User: The target is the (S)-ureidoglycine aminohydrolase cupin domain-containing protein from Nocardioides.

Target sequence: MARQPTILEPVCTRGTPETQGDTPVNTAHFDDVAWPEAEPIADERVVSGSPQANTVVLYKDEHSELGLWQISPGEFTTVHQGYVESVTIASGRGRLVHDDGTVIELGPGSVAVLEEGWAGRWVVEETIVKSYAVITVGA

Starting minibinder: NFDYVISVFLARSDYRMAMRKVRKAGISPGDVRIRFENGRHIFSFRDKSDFVEVRFLIIRLLR

Model: All structures and effects on binding here are computed from a model's assessment of the interface, not measured.

User: What does R63→Q do at the binder's C-terminus?

Model: R63→Q is predicted to improve binding and becomes the baseline. Arginine hydrogen-bonds to target T55 and Y132 and pairs with E85, but sits near the positive K130. Glutamine gives up those bonds, stays against target W69 and hydrogen-bonds to K130. Replacing repulsion with a neutral polar partner plausibly outweighs the losses.

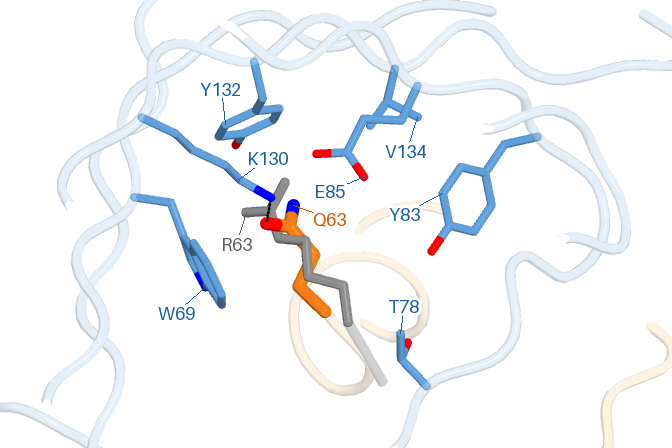
R63→Q, with the old side chain gray, the new one orange, and target residues including W69, E85 and K130 blue. Only one of the repeated predictions is pictured each time, with dashes for its possible hydrogen bonds; some don't hold up in repeat predictions, and the text doesn't count them.

User: What about D14→N in helix 1 with L62→I in helix 2?

Model: This pair is predicted to impair binding and is dropped. Neutral asparagine loses the salt bridge to target R45. Isoleucine keeps the backbone bonds to target R45 and T78 and adds contact with Q81, while binder Q63 comes away from target W69. Neither edit can be blamed alone.

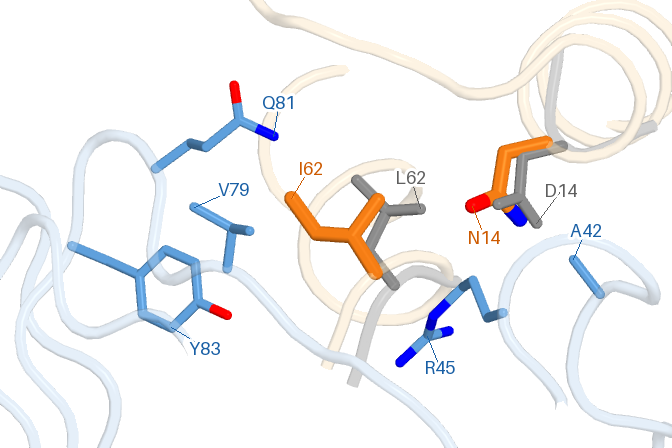
D14→N and L62→I with target A42, R45 and Q81.

User: And E53→V in helix 2?

Model: Predicted binding is about the same with E53→V, so the baseline stays. Both side chains only graze target K60, suggesting that the negative charge contributes little in this setting.

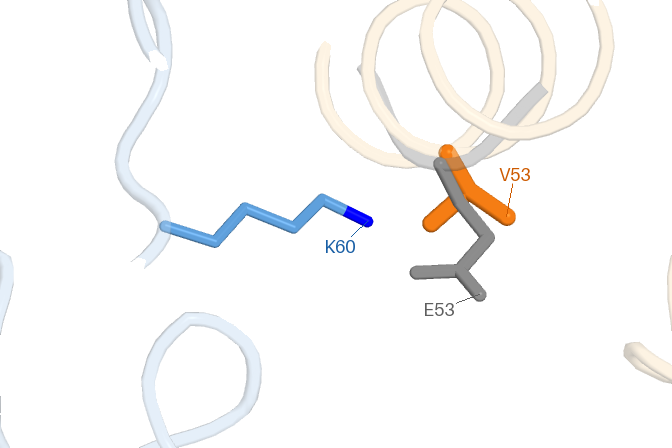
E53→V beside target K60.

User: How does R40→M in strand 3 fare with V52→R in helix 2?

Model: Together they are predicted to impair binding, and neither is kept. Methionine loses a glancing contact with target Q81. The new arginine rests against target E62, as valine does, and adds a salt bridge to it. That looks favorable, so the contacts leave the decline unexplained.

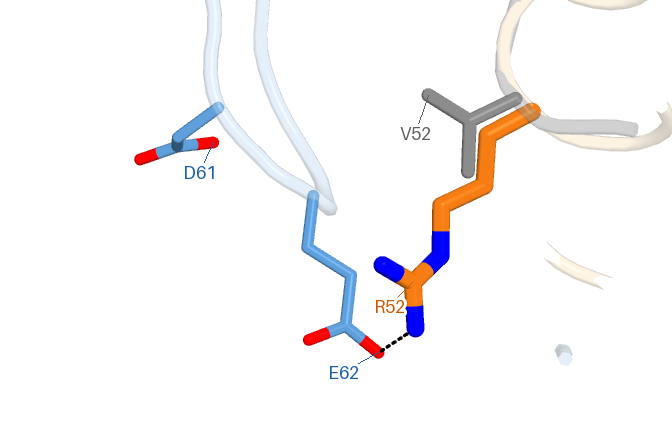
V52→R near target D61 and E62.

User: What happens with R55→H, also in helix 2?

Model: R55→H is predicted to impair binding, so arginine stays. It hydrogen-bonds to target T136 and the backbone of V137, whereas histidine merely lies against T136. The shorter side chain probably cannot reach the same partners. Binder D14 also loses its salt bridge to target R45.

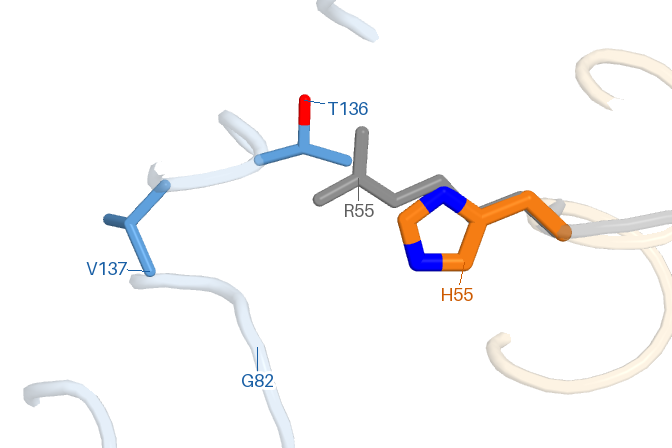
R55→H with target G82, T136 and V137.

User: Suppose R40→Y is combined with Q63→R.

Model: The combination is predicted to impair binding and is set aside. Tyrosine has no lasting target contact. Arginine at 63 regains its bonds to target T55, E85 and Y132, along with its proximity to K130, and the bridge from binder D14 to target R45 disappears. This fits the earlier preference for glutamine, though the tyrosine may contribute.

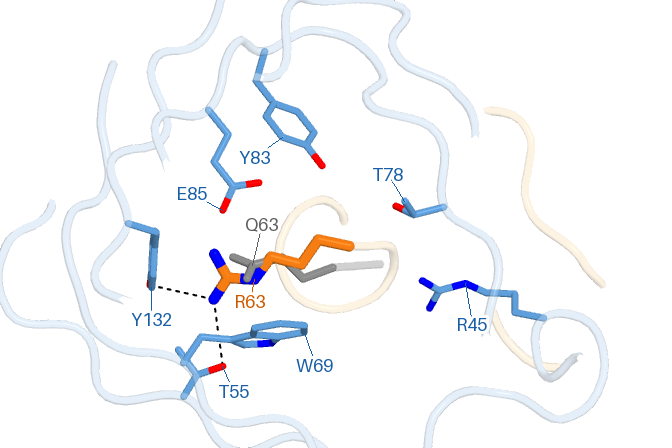
Q63→R among target T55, W69, E85 and Y132.

User: What does F56→L do in helix 2?

Model: F56→L leaves predicted binding essentially unchanged and is not adopted. Phenylalanine spreads across target K60, H63, S64, E65 and T136, while leucine retains only K60. Binder R55 also trades its hydrogen bond to target T136 for one to the E62 backbone. The ring's broad coverage appears dispensable.

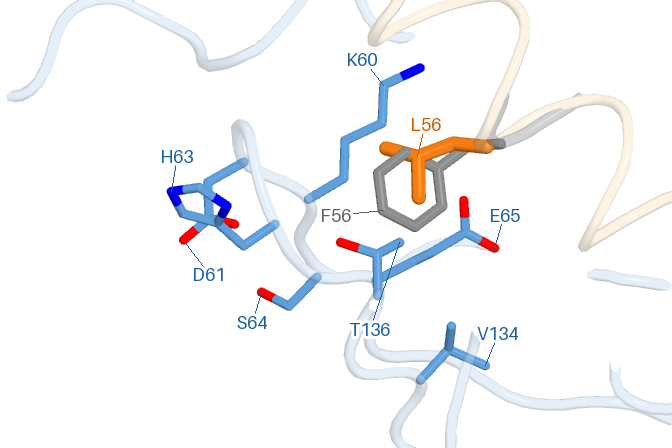
F56→L with target K60, H63, S64, E65 and T136.

User: And F56→Y?

Model: Tyrosine there is predicted to impair binding, so the baseline holds. It hydrogen-bonds to the target backbone at D61, H63 and S64, but no longer lies against K60 and H63. Accommodating the hydroxyl may push the ring into a poorer position, and new hydrogen bonds must also repay the cost of shedding water.

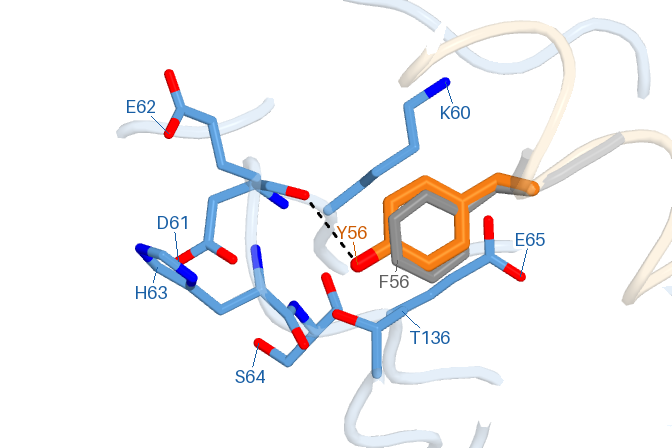
F56→Y with target K60, D61, H63 and S64.

User: What about A11→G, in the loop before helix 1?

Model: A11→G is predicted to improve binding and joins R63→Q in the baseline. Alanine's contact with target E44 mostly vanishes, but binder R12 and D14 gain backbone hydrogen bonds to E44. Removing the methyl group may let the start of the helix settle around this glutamate, even though it brings the negative binder D14 close.

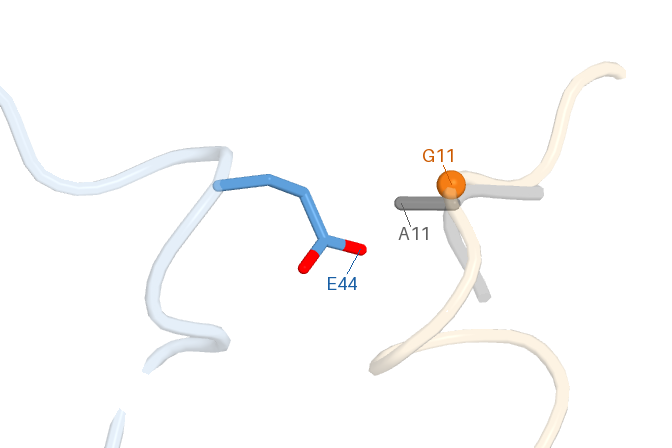
A11→G beside target E44.

User: How do V8→A in strand 1 and K21→E in helix 1 fare together?

Model: They are predicted to impair binding severely and are discarded. Alanine hardly reaches target Q81, which valine sits against. Reversing the charge at 21 removes the salt bridge to target E39, and binder D14 loses its bridge to target R45. Both lost packing and lost attraction could matter.

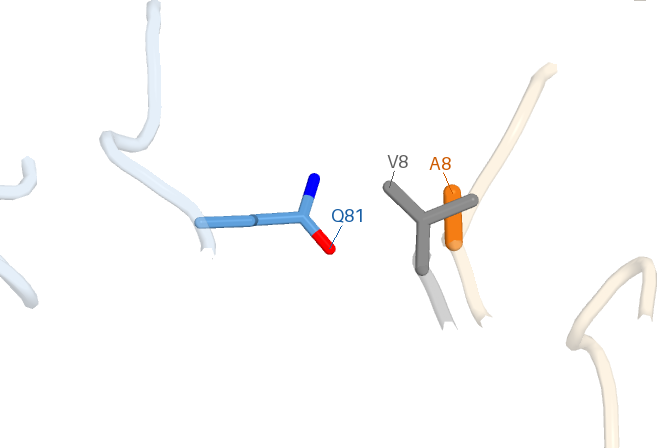
V8→A beside target Q81.

User: What does R60→Y do in helix 2?

Model: R60→Y is predicted to impair binding greatly, so arginine remains. It lies along target T55, V57 and E65 and forms a salt bridge with E65, despite the nearby target K60. Tyrosine keeps only the T55 contact, and binder D14 again parts from target R45. This site seems to suit a long, flexible side chain with a positive tip.

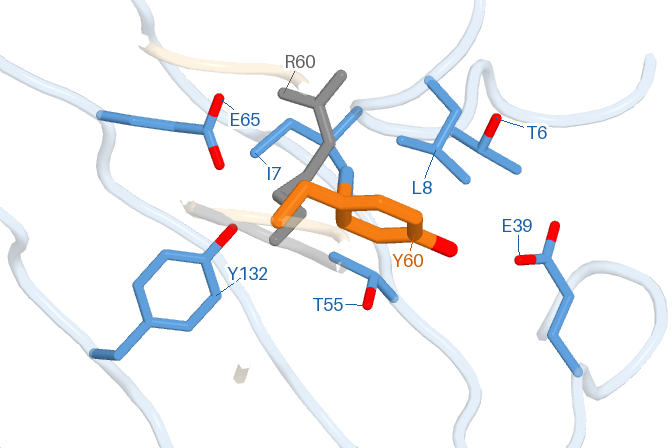
R60→Y with target T55, E65 and Y132.

User: And R12→E in helix 1?

Model: R12→E has no clear effect on predicted binding and is not carried forward. Either residue bonds to target E44 through its backbone, which probably explains why even a charge reversal is tolerated.

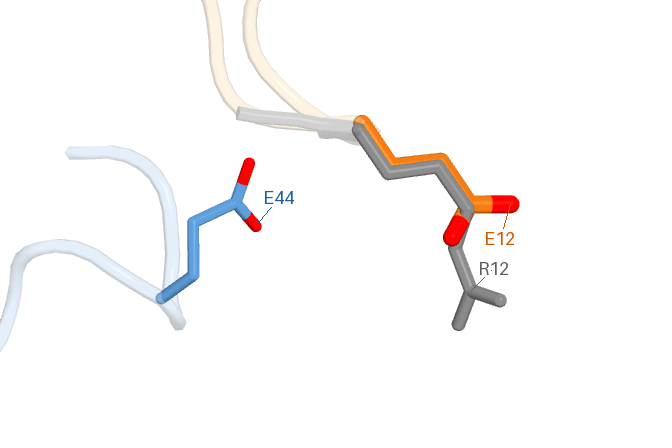
R12→E beside target E44.

User: What about F9→M, in the loop after strand 1?

Model: Binding is predicted to hold steady with F9→M, and the baseline is unchanged. The backbone hydrogen bond to target Q81 persists, and methionine's added packing against Q81 brings no evident benefit.

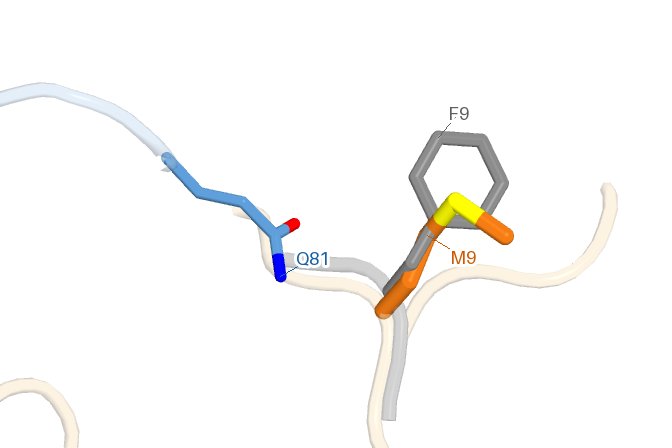
F9→M beside target Q81.

User: What if F9→T comes with F56→N?

Model: That variant is predicted to impair binding sharply and is dropped. Threonine preserves the backbone bond to target Q81, but asparagine only skims target K60, D61 and E65, losing the ring's packing. Binder R55 gains a bond to the target E62 backbone. Position 56 is the likelier cause, perhaps because asparagine lacks leucine's nonpolar bulk, but neither edit is tested alone.

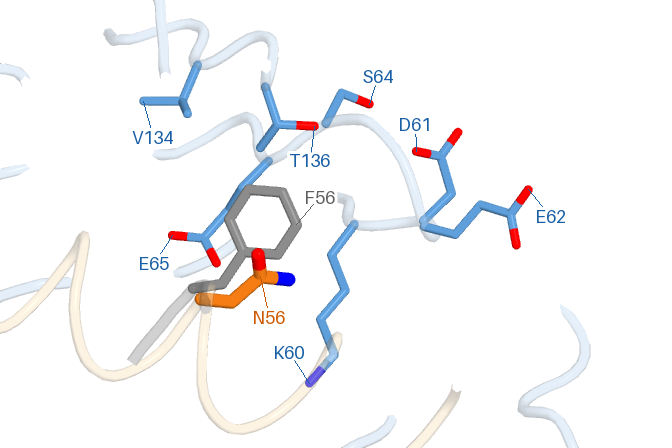
F56→N with target K60, D61, E65 and T136.

User: How does D14→V fare?

Model: D14→V makes little difference to predicted binding, so aspartate stays. Valine keeps the backbone bond to target E44 and replaces both repulsion from E44 and the R45 salt bridge with packing. Binder G11 and S13 gain contacts with target E44, and binder M17 with target A42, while binder Q63 loses its bond to target K130. These changes may cancel, so the R45 bridge does not look essential.

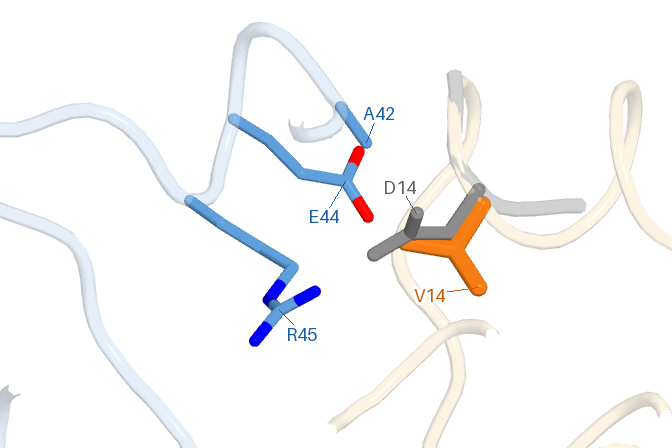
D14→V with target A42, E44 and R45.

User: And L62→Q?

Model: The prediction for L62→Q is roughly unchanged binding, and leucine is retained. Both residues make backbone bonds to target R45 and T78. Glutamine adds a hydrogen bond to target Q81, which may be worth little more than the bonds to water it replaces.

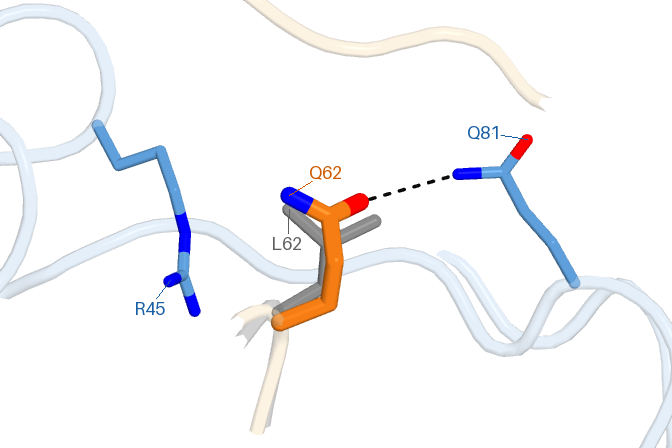
L62→Q with target R45 and Q81.

User: What do F56→H and L61→T do together in helix 2?

Model: The pair is predicted to improve binding, and both edits enter the baseline. Histidine covers less surface than phenylalanine, but stays against target K60 and E65 and hydrogen-bonds to E65 and the D61 backbone. Threonine keeps leucine's backbone bond to target R45. Elsewhere, binder S13 and D14 settle against target A42, and D14 against target R45. A compact polar ring may suit this charged patch, though the credit cannot be divided between the edits.

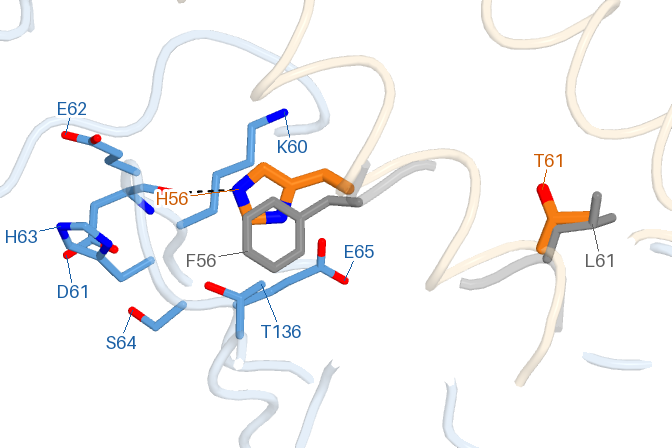
F56→H and L61→T, with target residues including K60, D61 and E65.

User: What about R55→E with Q63→K?

Model: These edits are predicted to impair binding drastically and are rejected. In the baseline, binder R55 meets target E62 and T136, and binder Q63 meets target R45, W69 and K130. The variant cannot be placed reliably on the target, so its contacts are unknown. Repulsion is a plausible reason, with glutamate introduced near target E62 and lysine near target K130.

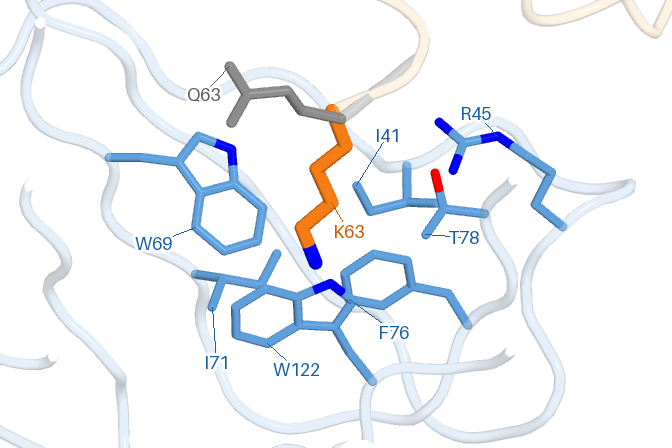
Q63→K laid onto the earlier design's pose, with target R45, W69, F76 and T78.

User: What does E53→V do on the current baseline?

Model: Here E53→V is predicted to impair binding, so glutamate stays. Binder E53 now forms a salt bridge with target K60. Valine makes no stable contact, and binder H56 loses both its hydrogen bond and its packing with target E65. The same edit is neutral when E53 only grazes that lysine, suggesting that a residue's value depends on its neighbors.

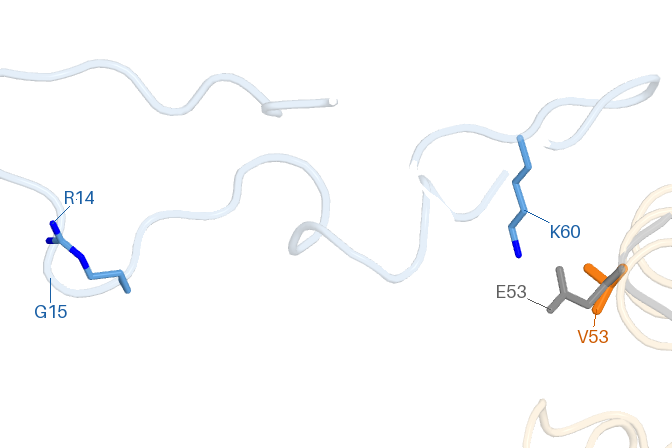
E53→V with target R14, G15 and K60.

User: Which design is best overall?

Model: The baseline carrying A11→G, F56→H, L61→T and R63→Q is predicted to bind far better than the start, and its interface is modelled with confidence.

Its sequence is: NFDYVISVFLGRSDYRMAMRKVRKAGISPGDVRIRFENGRHIFSFRDKSDFVEVRHLIIRTLQ

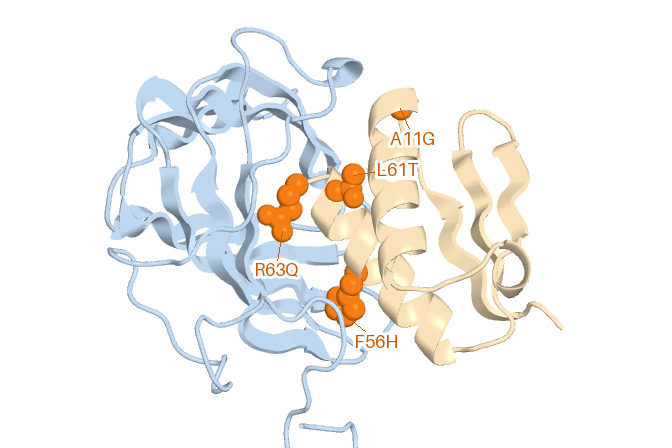
The whole final complex, with the target pale blue, the binder pale orange, and side chains that differ from the start as orange spheres.

User: What does this target want from a binder?

Model: The predictions favor a second helix that matches the target's charges, with binder K48, E53 and R60 pairing with target E62, K60 and E65, respectively. They also favor arginine's reach at 55 and neutral glutamine at 63, beside target W69 and K130. Histidine at 56 does well together with threonine at 61. Nonpolar binder I59 covers target Y83 and V134, though no edit tests it.

Nearer the N-terminus, the favored arrangement has glycine at 11, with the backbone of binder residues 12 to 14 holding target E44. Binder V8 against target Q81 and binder K21 opposite target E39 look worth keeping, at least jointly. Positions 9, 12, 14 and 62 bond through their backbones and tolerate some substitution.

The predictions disfavor histidine at 55, tyrosine at 56 or 60, a positive charge at 63, and removing E53 once it pairs with target K60. Paired edits also cast doubt on asparagine at 56 and acidic side chains at 21 or 55.